The binder covers a mostly helical surface of its target, a response regulatory domain-containing protein from Oxalobacteraceae, and reaches from there onto a neighbouring strand and nearby loops. It is an 81-residue minibinder whose three helices each contribute side chains to this surface.

Target sequence: MKIVLVEDSVIVRARLTLQLARIQGVQVVGHAASEDEAVDMVDRKRPDLVLMDIGLESGNGINALKRIRKSGNRTRVWILSNCSVPDYRELVRDQGVEHFFAKNSEIEQLMARVKDMHCITMPGSSYAESLA

Starting binder sequence: SMSKRFNEVIKYLDDRIDEAEDRGDTREVARLLVNHLKNIPDDPENRAIRRVLLFILEDMAERDDGNEEAQRFLKEVRARQ

In silico complex, binder last:
Amino acid sequence: MKIVLVEDSVIVRARLTLQLARIQGVQVVGHAASEDEAVDMVDRKRPDLVLMDIGLESGNGINALKRIRKSGNRTRVWILSNCSVPDYRELVRDQGVEHFFAKNSEIEQLMARVKDMHCITMPGSSYAESLA
Amino acid sequence: SMSKRFNEVIKYLDDRIDEAEDRGDTREVARLLVNHLKNIPDDPENRAIRRVLLFILEDMAERDDGNEEAQRFLKEVRARQ
């Protein structure tokens, strides 16, 4: 499973990459720190999942999402946020966002959901069983 | 599944990076990763760990102005090809 991280903090990207690497069969294939980089990275890497920080310093994660969708790309996007502001959910309601996670309080839930999605995308879960 | 050693290394590094994050010290993070890479052999048992740490260091070298630790180490690695 290929993941693109969209996060402008170098340290946060490093930590998320380390945590994701603990999940068997999951690989971070690209990082983006801005709206433009996110759109380009998703187009070039064609990931299975994008983890999108809404609050980018040089851009807007919601705008990046809208641009990805406008190009016809239906890649899964999950939103990361420093807060659980209801307005963000409404702003992306029609953009096919499956999940929202608070960065510092819901990382374990994020990792569990990534692990569950990886198991679902494996044919009959036989790959996960053979590795365990 | 990932080896027990792989998971232990990742846990150790994440804890150290969490401490450095509180200080905002990206150079300490790069130093931690470089030091770990210098202390593990480049063999099949460590290839997965090395790939992850190098991927992070490449990101730091490109995005964090003045992170001389990451930039210098990657220059050395590329010269040794």
């Amino acid at each position: 499973m290929k993941i693109v991280l969209v996060e402008d903090s170098v340290i946060v990207r490093a930590r998320l990459t380390l945590q994701l690497a603990r999940i068997q069969g999951v690989q971070v294939v690209g990082h983006a720190a801005s709206e433009d980089e996110a759109v380009d990275m998703v187009d070039r890497k064609r990931p299975d999942l994008v983890l999108m920080d809404i609050g980018l310093e040089s851009g807007n994660g919601i705008n990046a999402l809208k641009r990805i969708r406008k190009s016809g790309n239906r890649t899964r996007v999950w939103i990361l946020s420093n807060c659980s502001v209801p307005d963000y959910r409404e702003l992306v309601r029609d953009q096919g966002v499956e999940h929202f996670f608070a960065k510092n309080s819901e990382i374990e839930q994020l990792m569990a959901r990534v692990k569950d999605m990886h198991c679902i995308t494996m044919p009959g879960s036989s790959y996960a069983e053979s590795l365990a | 599944s990932m080896s027990k050693r792989f998971n232990e290394v990742i846990k150790y590094l994440d804890d150290r990076i969490d401490e450095a994050e509180d200080r905002g010290d990206t150079r300490e993070v790069a130093r931690l990763l470089v030091n770990h890479l210098k202390n593990i052999p480049d063999d099949p048992e460590n290839r997965a760990i090395r790939r992850v740490l190098l991927f992070i260091l490449e990101d730091m070298a490109e995005r964090d102005d003045g992170n001389e630790e990451a930039q210098r180490f990657l220059k050395e690695v590329r010269a040794r090809q």

All structures and effects described here come from computation, and none was measured in the laboratory. Each candidate is built on, and compared with, the best design so far, called the parent. Mutations are always in the binder, and they come in pairs, so their separate effects can only be inferred.

## Positions 17 and 21

The first candidate changes I to N at position 17 and E to M at position 21, and predicted binding is weaker. In the parent's first helix, I17 lies against target R15, while E21 forms a salt bridge with that arginine and touches target I11. N17 makes no lasting contact, and M21 keeps only I11. Binder D14 also loses its hydrogen bond to target Q19, and binder D18 its packing against R15. A looser hold on this arginine probably explains the decline.

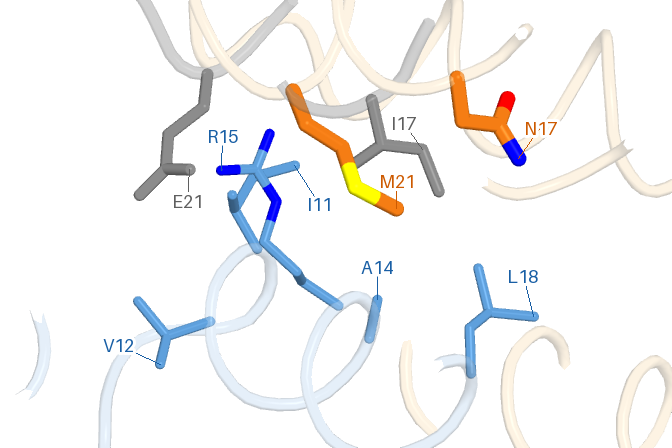
E to M at position 21 and I to N at position 17 near target I11 and R15, with old side chains gray, new ones orange and target residues blue. Only one of the repeated predictions is pictured each time, with dashes for its possible hydrogen bonds; only those that persist from model to model count as bonds in the text.

## Positions 6 and 14

With F to H at position 6 and D to P at position 14, the predicted effect is strongly negative. No reliable bound arrangement emerges. In the parent, F6 rests on target A21, and D14 makes polar contacts with target R15 and Q19. Proline cannot replace these and tends to disrupt a helix, while histidine is a more polar partner for alanine.

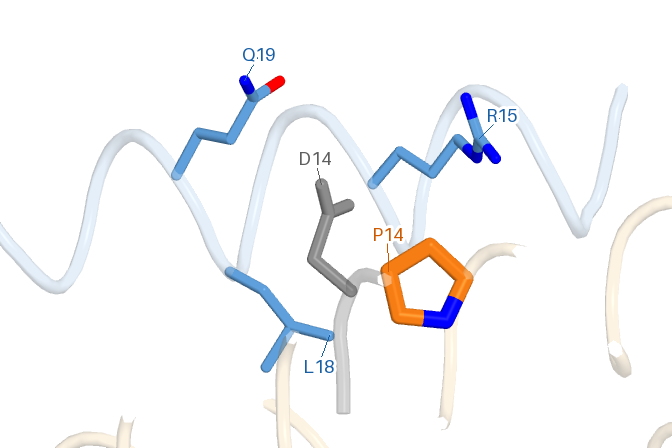
D to P at position 14, beside target R15, L18 and Q19.

## Positions 21 and 63

Mutating E to W at position 21 and R to P at position 63 puts the candidate far behind in the prediction, with its placement uncertain. Tryptophan cannot reproduce the salt bridge to target R15. Binder R63, in the loop after the third helix, bonds to the backbone of target H31 and pairs with target E37, although it lies near the like-charged target R13. Removing polar links from both binder sites may be too costly.

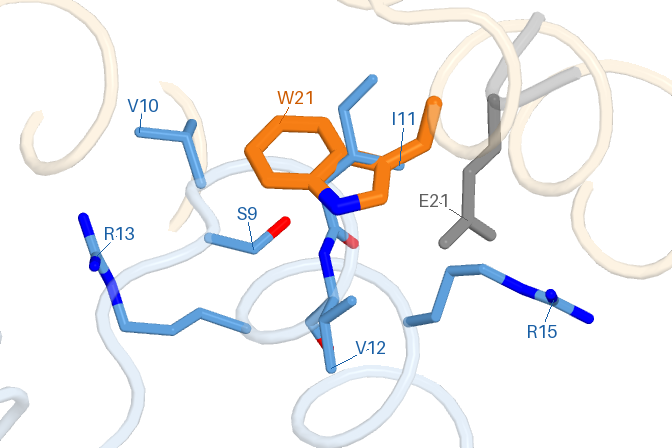
E to W at position 21, overlaid on the parent's pose, near target I11 and R15.

## Positions 1 and 52

Predicted binding is much weaker after S to E at position 1 and V to R at position 52. Binder S1 has no persistent contact, whereas V52, in the third helix, sits against target A21. A long, charged arginine in this small nonpolar contact is the likelier cause, but the complex is too uncertain to show it.

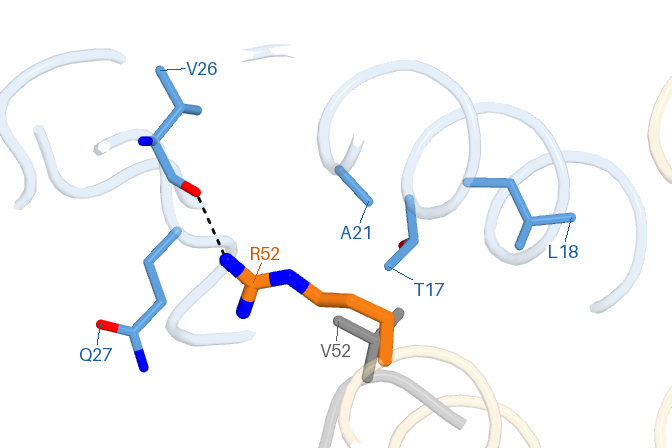
V to R at position 52, near target T17, L18 and A21.

## Positions 7 and 55

The candidate with N to A at position 7 and F to I at position 55 comes out behind in the prediction. Binder N7 only grazes target R22, and alanine gives up that touch. The larger change is at binder F55, whose ring spreads over target T17 and the stretch from V28 to H31. Isoleucine just brushes V28 and H31, suggesting that hydrophobicity alone cannot replace a broad, flat ring.

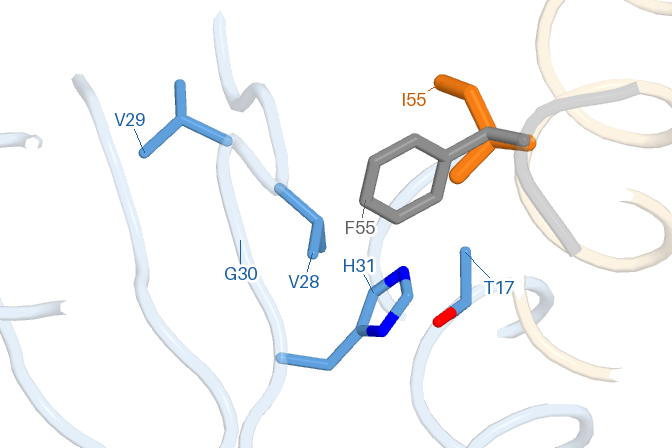
F to I at position 55, facing target T17 and V28 to H31.

## Positions 13 and 56

For L to Y at position 13 together with I to K at position 56, the predicted effect is strongly negative. The binder has no well-defined placement. In the parent, L13 is at the fringe of target L18, and I56 nestles against target A14, T17 and L18. Lysine would bring a charge into this largely nonpolar patch, and tyrosine might add crowding.

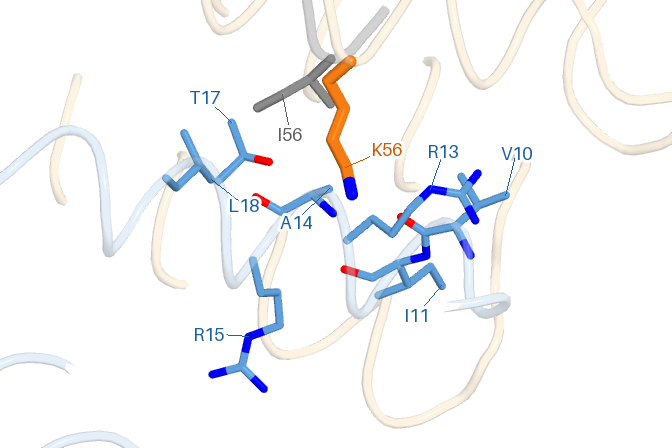
I to K at position 56, overlaid on the parent's pose, near target A14, T17 and L18.

## Positions 6 and 55

Changing F to Y at position 6 and F to K at position 55 makes predicted binding much weaker, again without a trustworthy pose. Tyrosine keeps the ring that meets target A21 but adds a hydroxyl. Lysine is the more drastic substitution, offering a flexible, charged chain where an aromatic face covered target V28 to H31.

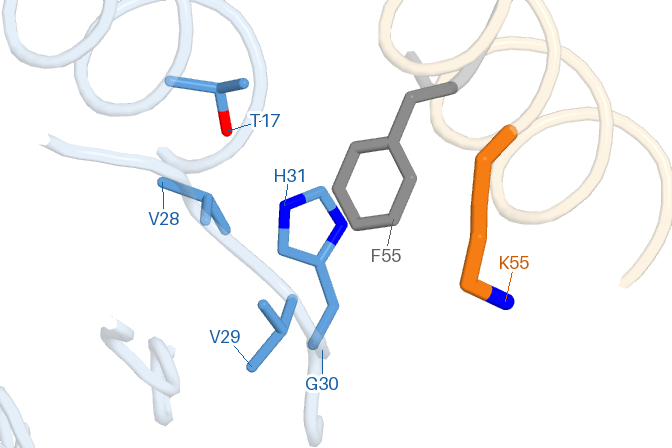
F to K at position 55, overlaid on the parent's pose, near target T17 and V28 to H31.

## Positions 14 and 53

D to E at position 14 and L to F at position 53 leave predicted binding about the same. The longer acid trades its salt bridge with target R15 for one with target R22, and now packs against Q19 instead of hydrogen bonding to it. Binder F53 reaches target L18 more fully than leucine does, while binder D18 stops packing against R15. Gains and losses appear to cancel, and the parent is retained.

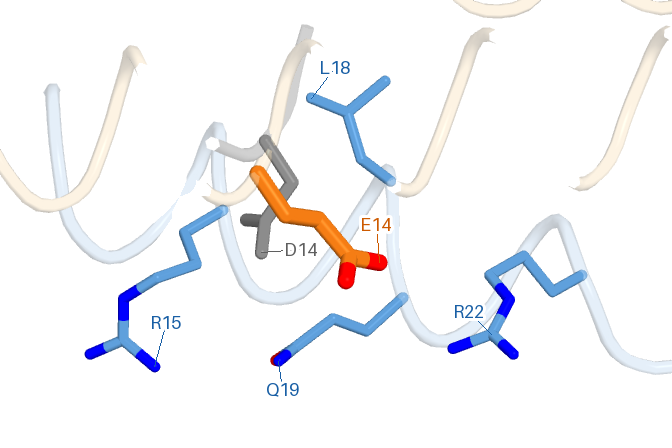
D to E at position 14, among target R15, Q19 and R22.

## Positions 3 and 60

With S to R at position 3 and M to F at position 60, the candidate comes out ahead in the prediction. Neither serine nor arginine makes a steady contact at this stage. At the end of the binder's third helix, however, M60 touches only target V10, whereas F60 also covers target I11 and A14. Fuller coverage of this hydrophobic patch is the probable source of the gain. Both mutations pass into the new parent.

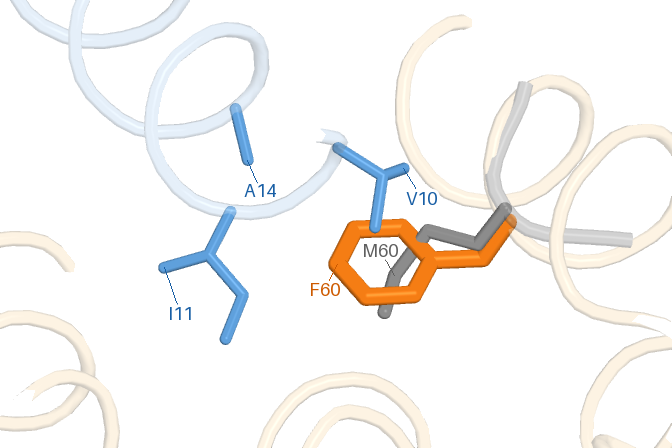
M to F at position 60, against target V10, I11 and A14.

## Positions 10 and 63

The predicted effect of I to D at position 10 and R to M at position 63 is strongly negative, and no convincing complex forms. Binder I10 lies against target L18 and R22. Aspartate could in principle pair with the arginine, but it suits the leucine poorly. Methionine, meanwhile, lacks the polar end with which binder R63 engages target H31 and E37.

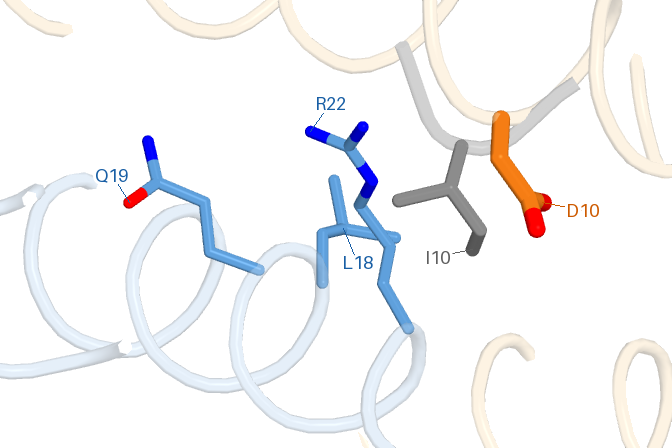
I to D at position 10, overlaid on the parent's pose, near target L18 and R22.

## Positions 10 and 59

I to V at position 10, combined with D to F at position 59, leaves the prediction essentially level. Valine preserves the contacts with target L18 and R22. In the third helix, F59 gives up the aspartate's salt bridge to target R13 and hydrogen bond to H31, but packs against target V10, R13, A14 and H31. Nonpolar contact seems to compensate for the polar bonds, amid small shifts elsewhere. Neither mutation is kept.

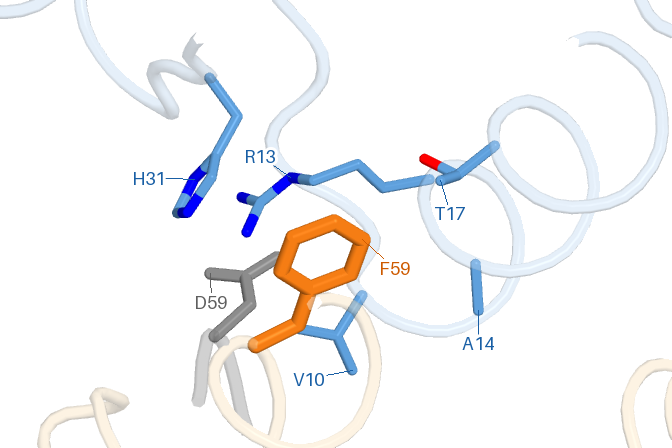
D to F at position 59, near target V10, R13, A14 and H31.

## Positions 6 and 14 revisited

After F to V at position 6 and D to W at position 14, the candidate falls far behind in the prediction. Its position on the target is unresolved. Valine may be too short to reach target A21, and tryptophan puts a bulky, uncharged ring where the acid engages target R15 and Q19.

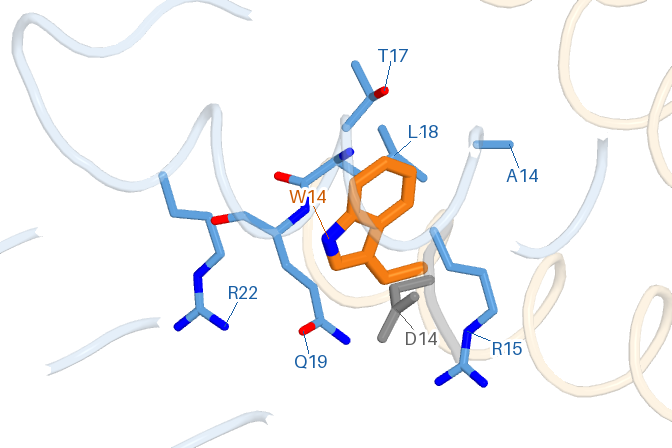
D to W at position 14, overlaid on the parent's pose, near target R15, Q19 and R22.

## Positions 2 and 14

When M to T at position 2 accompanies D to W at position 14, predicted binding is much weaker. No dependable pose is found here either. Binder M2 has no steady contact with the target, so suspicion falls on the tryptophan shared with the previous candidate. Together with the tolerance of glutamate, this suggests that position 14 favors an acid facing the target's arginines.

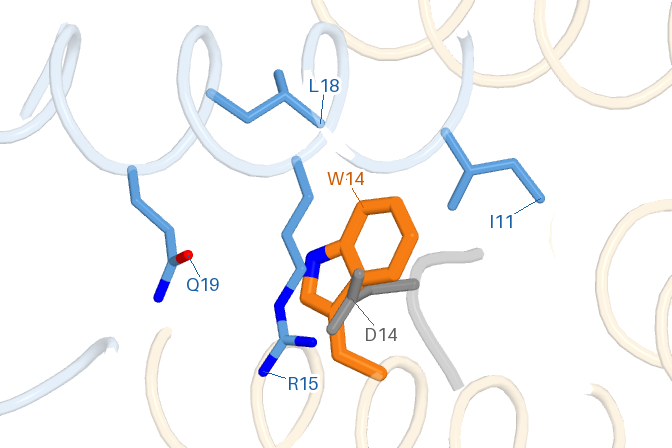
D to W at position 14, near target R15, L18 and Q19.

## Positions 10 and 55

The pair I to S at position 10 and F to M at position 55 has a negative predicted effect. Serine still touches target R22, but replaces packing against target L18 with a hydrogen bond to its backbone. Methionine retains only target V28 from the broad footprint of phenylalanine. The new bond apparently fails to make up for the nonpolar contact lost.

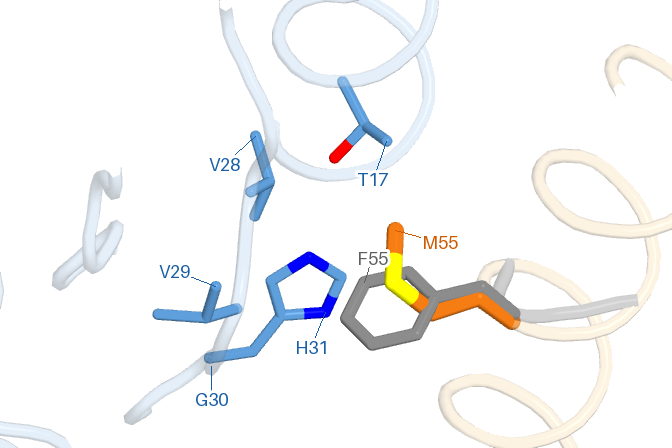
F to M at position 55, facing target T17 and V28 to H31.

## Positions 18 and 26

Predicted binding is stronger with D to A at position 18 and T to V at position 26. Alanine gives up a salt bridge and only skims target R15, which still has binder D14 and E21 as partners. In the second helix, valine replaces the threonine hydroxyl with a methyl group and extends the contact from target I11 to V10. Binder R63 also gains contact with V10 while losing its bond to the target H31 backbone. Better hydrophobic packing plausibly outweighs a dispensable charge, and both mutations are carried forward.

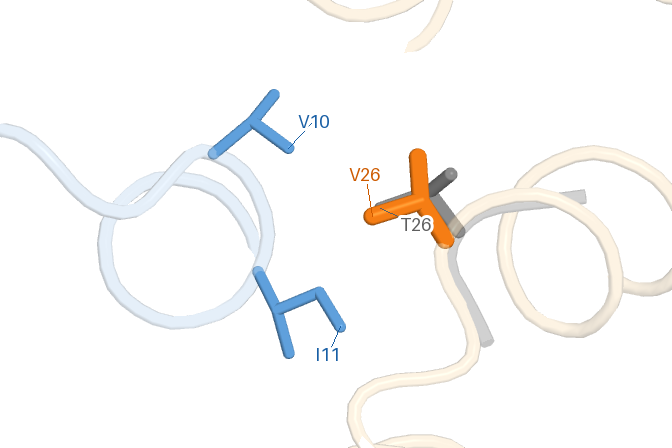
T to V at position 26, against target V10 and I11.

## Positions 24 and 29

The candidate carrying G to K at position 24 and V to M at position 29 comes out behind in the prediction. The loop glycine's faint contact with target I11 disappears, while M29 meets I11 much as valine does. Binder D14 gains contact with target L18, but binder F60 slips off I11 and R63 off target V10. The longer methionine may displace its neighbours, though the contacts do not settle the cause.

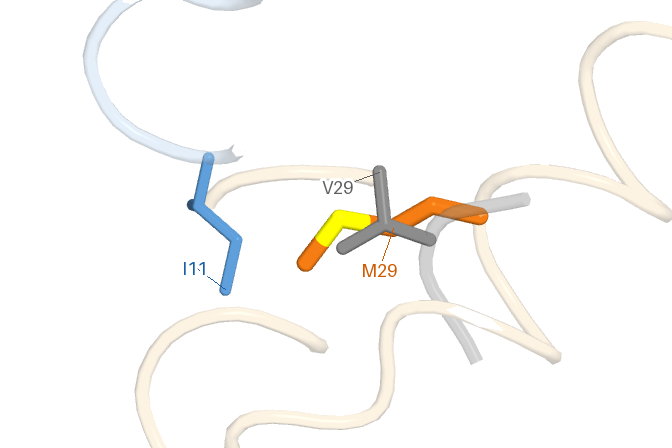
V to M at position 29, beside target I11.

## Positions 55 and 63

F to E at position 55 and R to K at position 63 make predicted binding much weaker. Glutamate hardly reaches target V28 and abandons the rest of the ring's footprint. Lysine forms a salt bridge with target E37 but loses the arginine's contacts with target V10 and H31. As with lysine at position 55, a charge there accompanies a larger decline than isoleucine or methionine does, although the accompanying mutations differ.

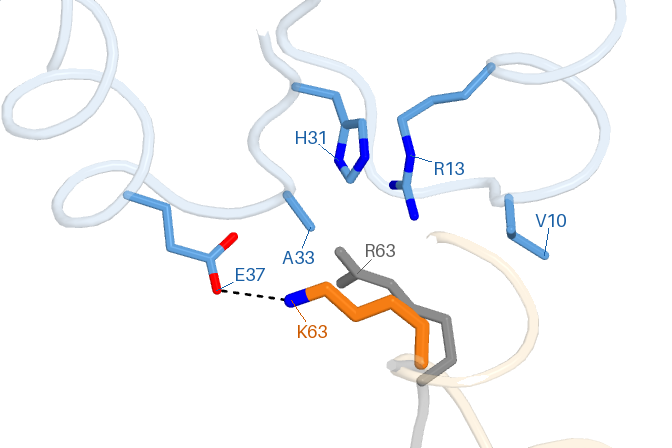
R to K at position 63, near target V10, H31 and E37.

## Positions 3 and 60 revisited

The predicted effect is negative for R to I at position 3 and F to G at position 60. In the current parent R3 rests against target Q24, a contact isoleucine does not make. Glycine all but vacates the patch of target V10, I11 and A14, and binder D59 also loses V10. The result is consistent with a benefit from bulk at position 60, without excluding a role for position 3.

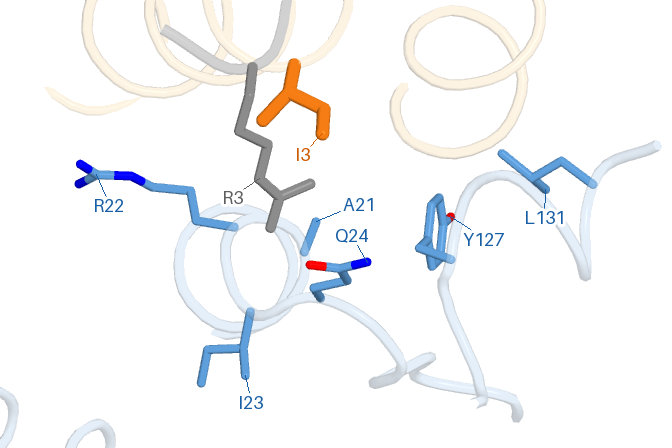
R to I at position 3, near target R22 and Q24.

## The design and its target

The best design carries S to R at position 3, D to A at position 18, T to V at position 26 and M to F at position 60. It comes out ahead of the starting binder in the prediction, with a confidently modelled interface.

Its sequence is: SMRKRFNEVIKYLDDRIAEAEDRGDVREVARLLVNHLKNIPDDPENRAIRRVLLFILEDFAERDDGNEEAQRFLKEVRARQ

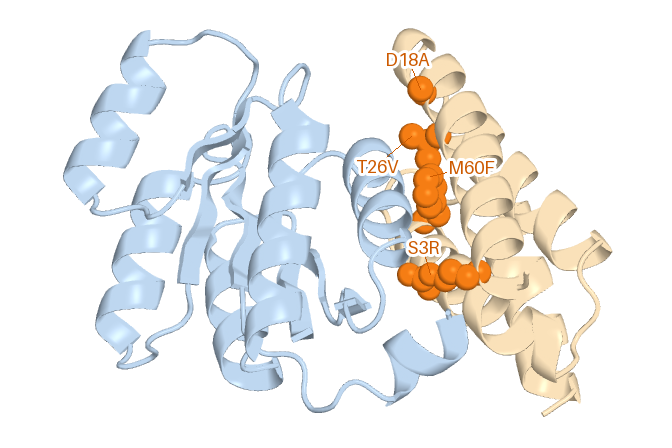
The final complex, with the target pale blue, the binder pale orange and side chains that differ from the start as orange spheres.

The predictions favor nonpolar coverage of the target's helix. Binder F60, V26 and V29 cover the patch around target V10 and I11, while I56 and an isoleucine or valine at position 10 meet target L18. Binder F6 and V52 rest on target A21, and position 55 appears to need a broad aromatic ring against target T17 and the neighbouring strand.

Around this core, the predictions favor an acid at binder position 14, with I17 and E21 attending target R15, and arginine at position 63 beside target H31. The acid at position 18 is dispensable, and position 59 can accept either aspartate or phenylalanine, at least with the accompanying mutations tried. The changes to avoid, as far as paired mutations reveal them, are charges at positions 10, 52, 55 and 56, proline or tryptophan at position 14, and loss of the rings at positions 55 and 60.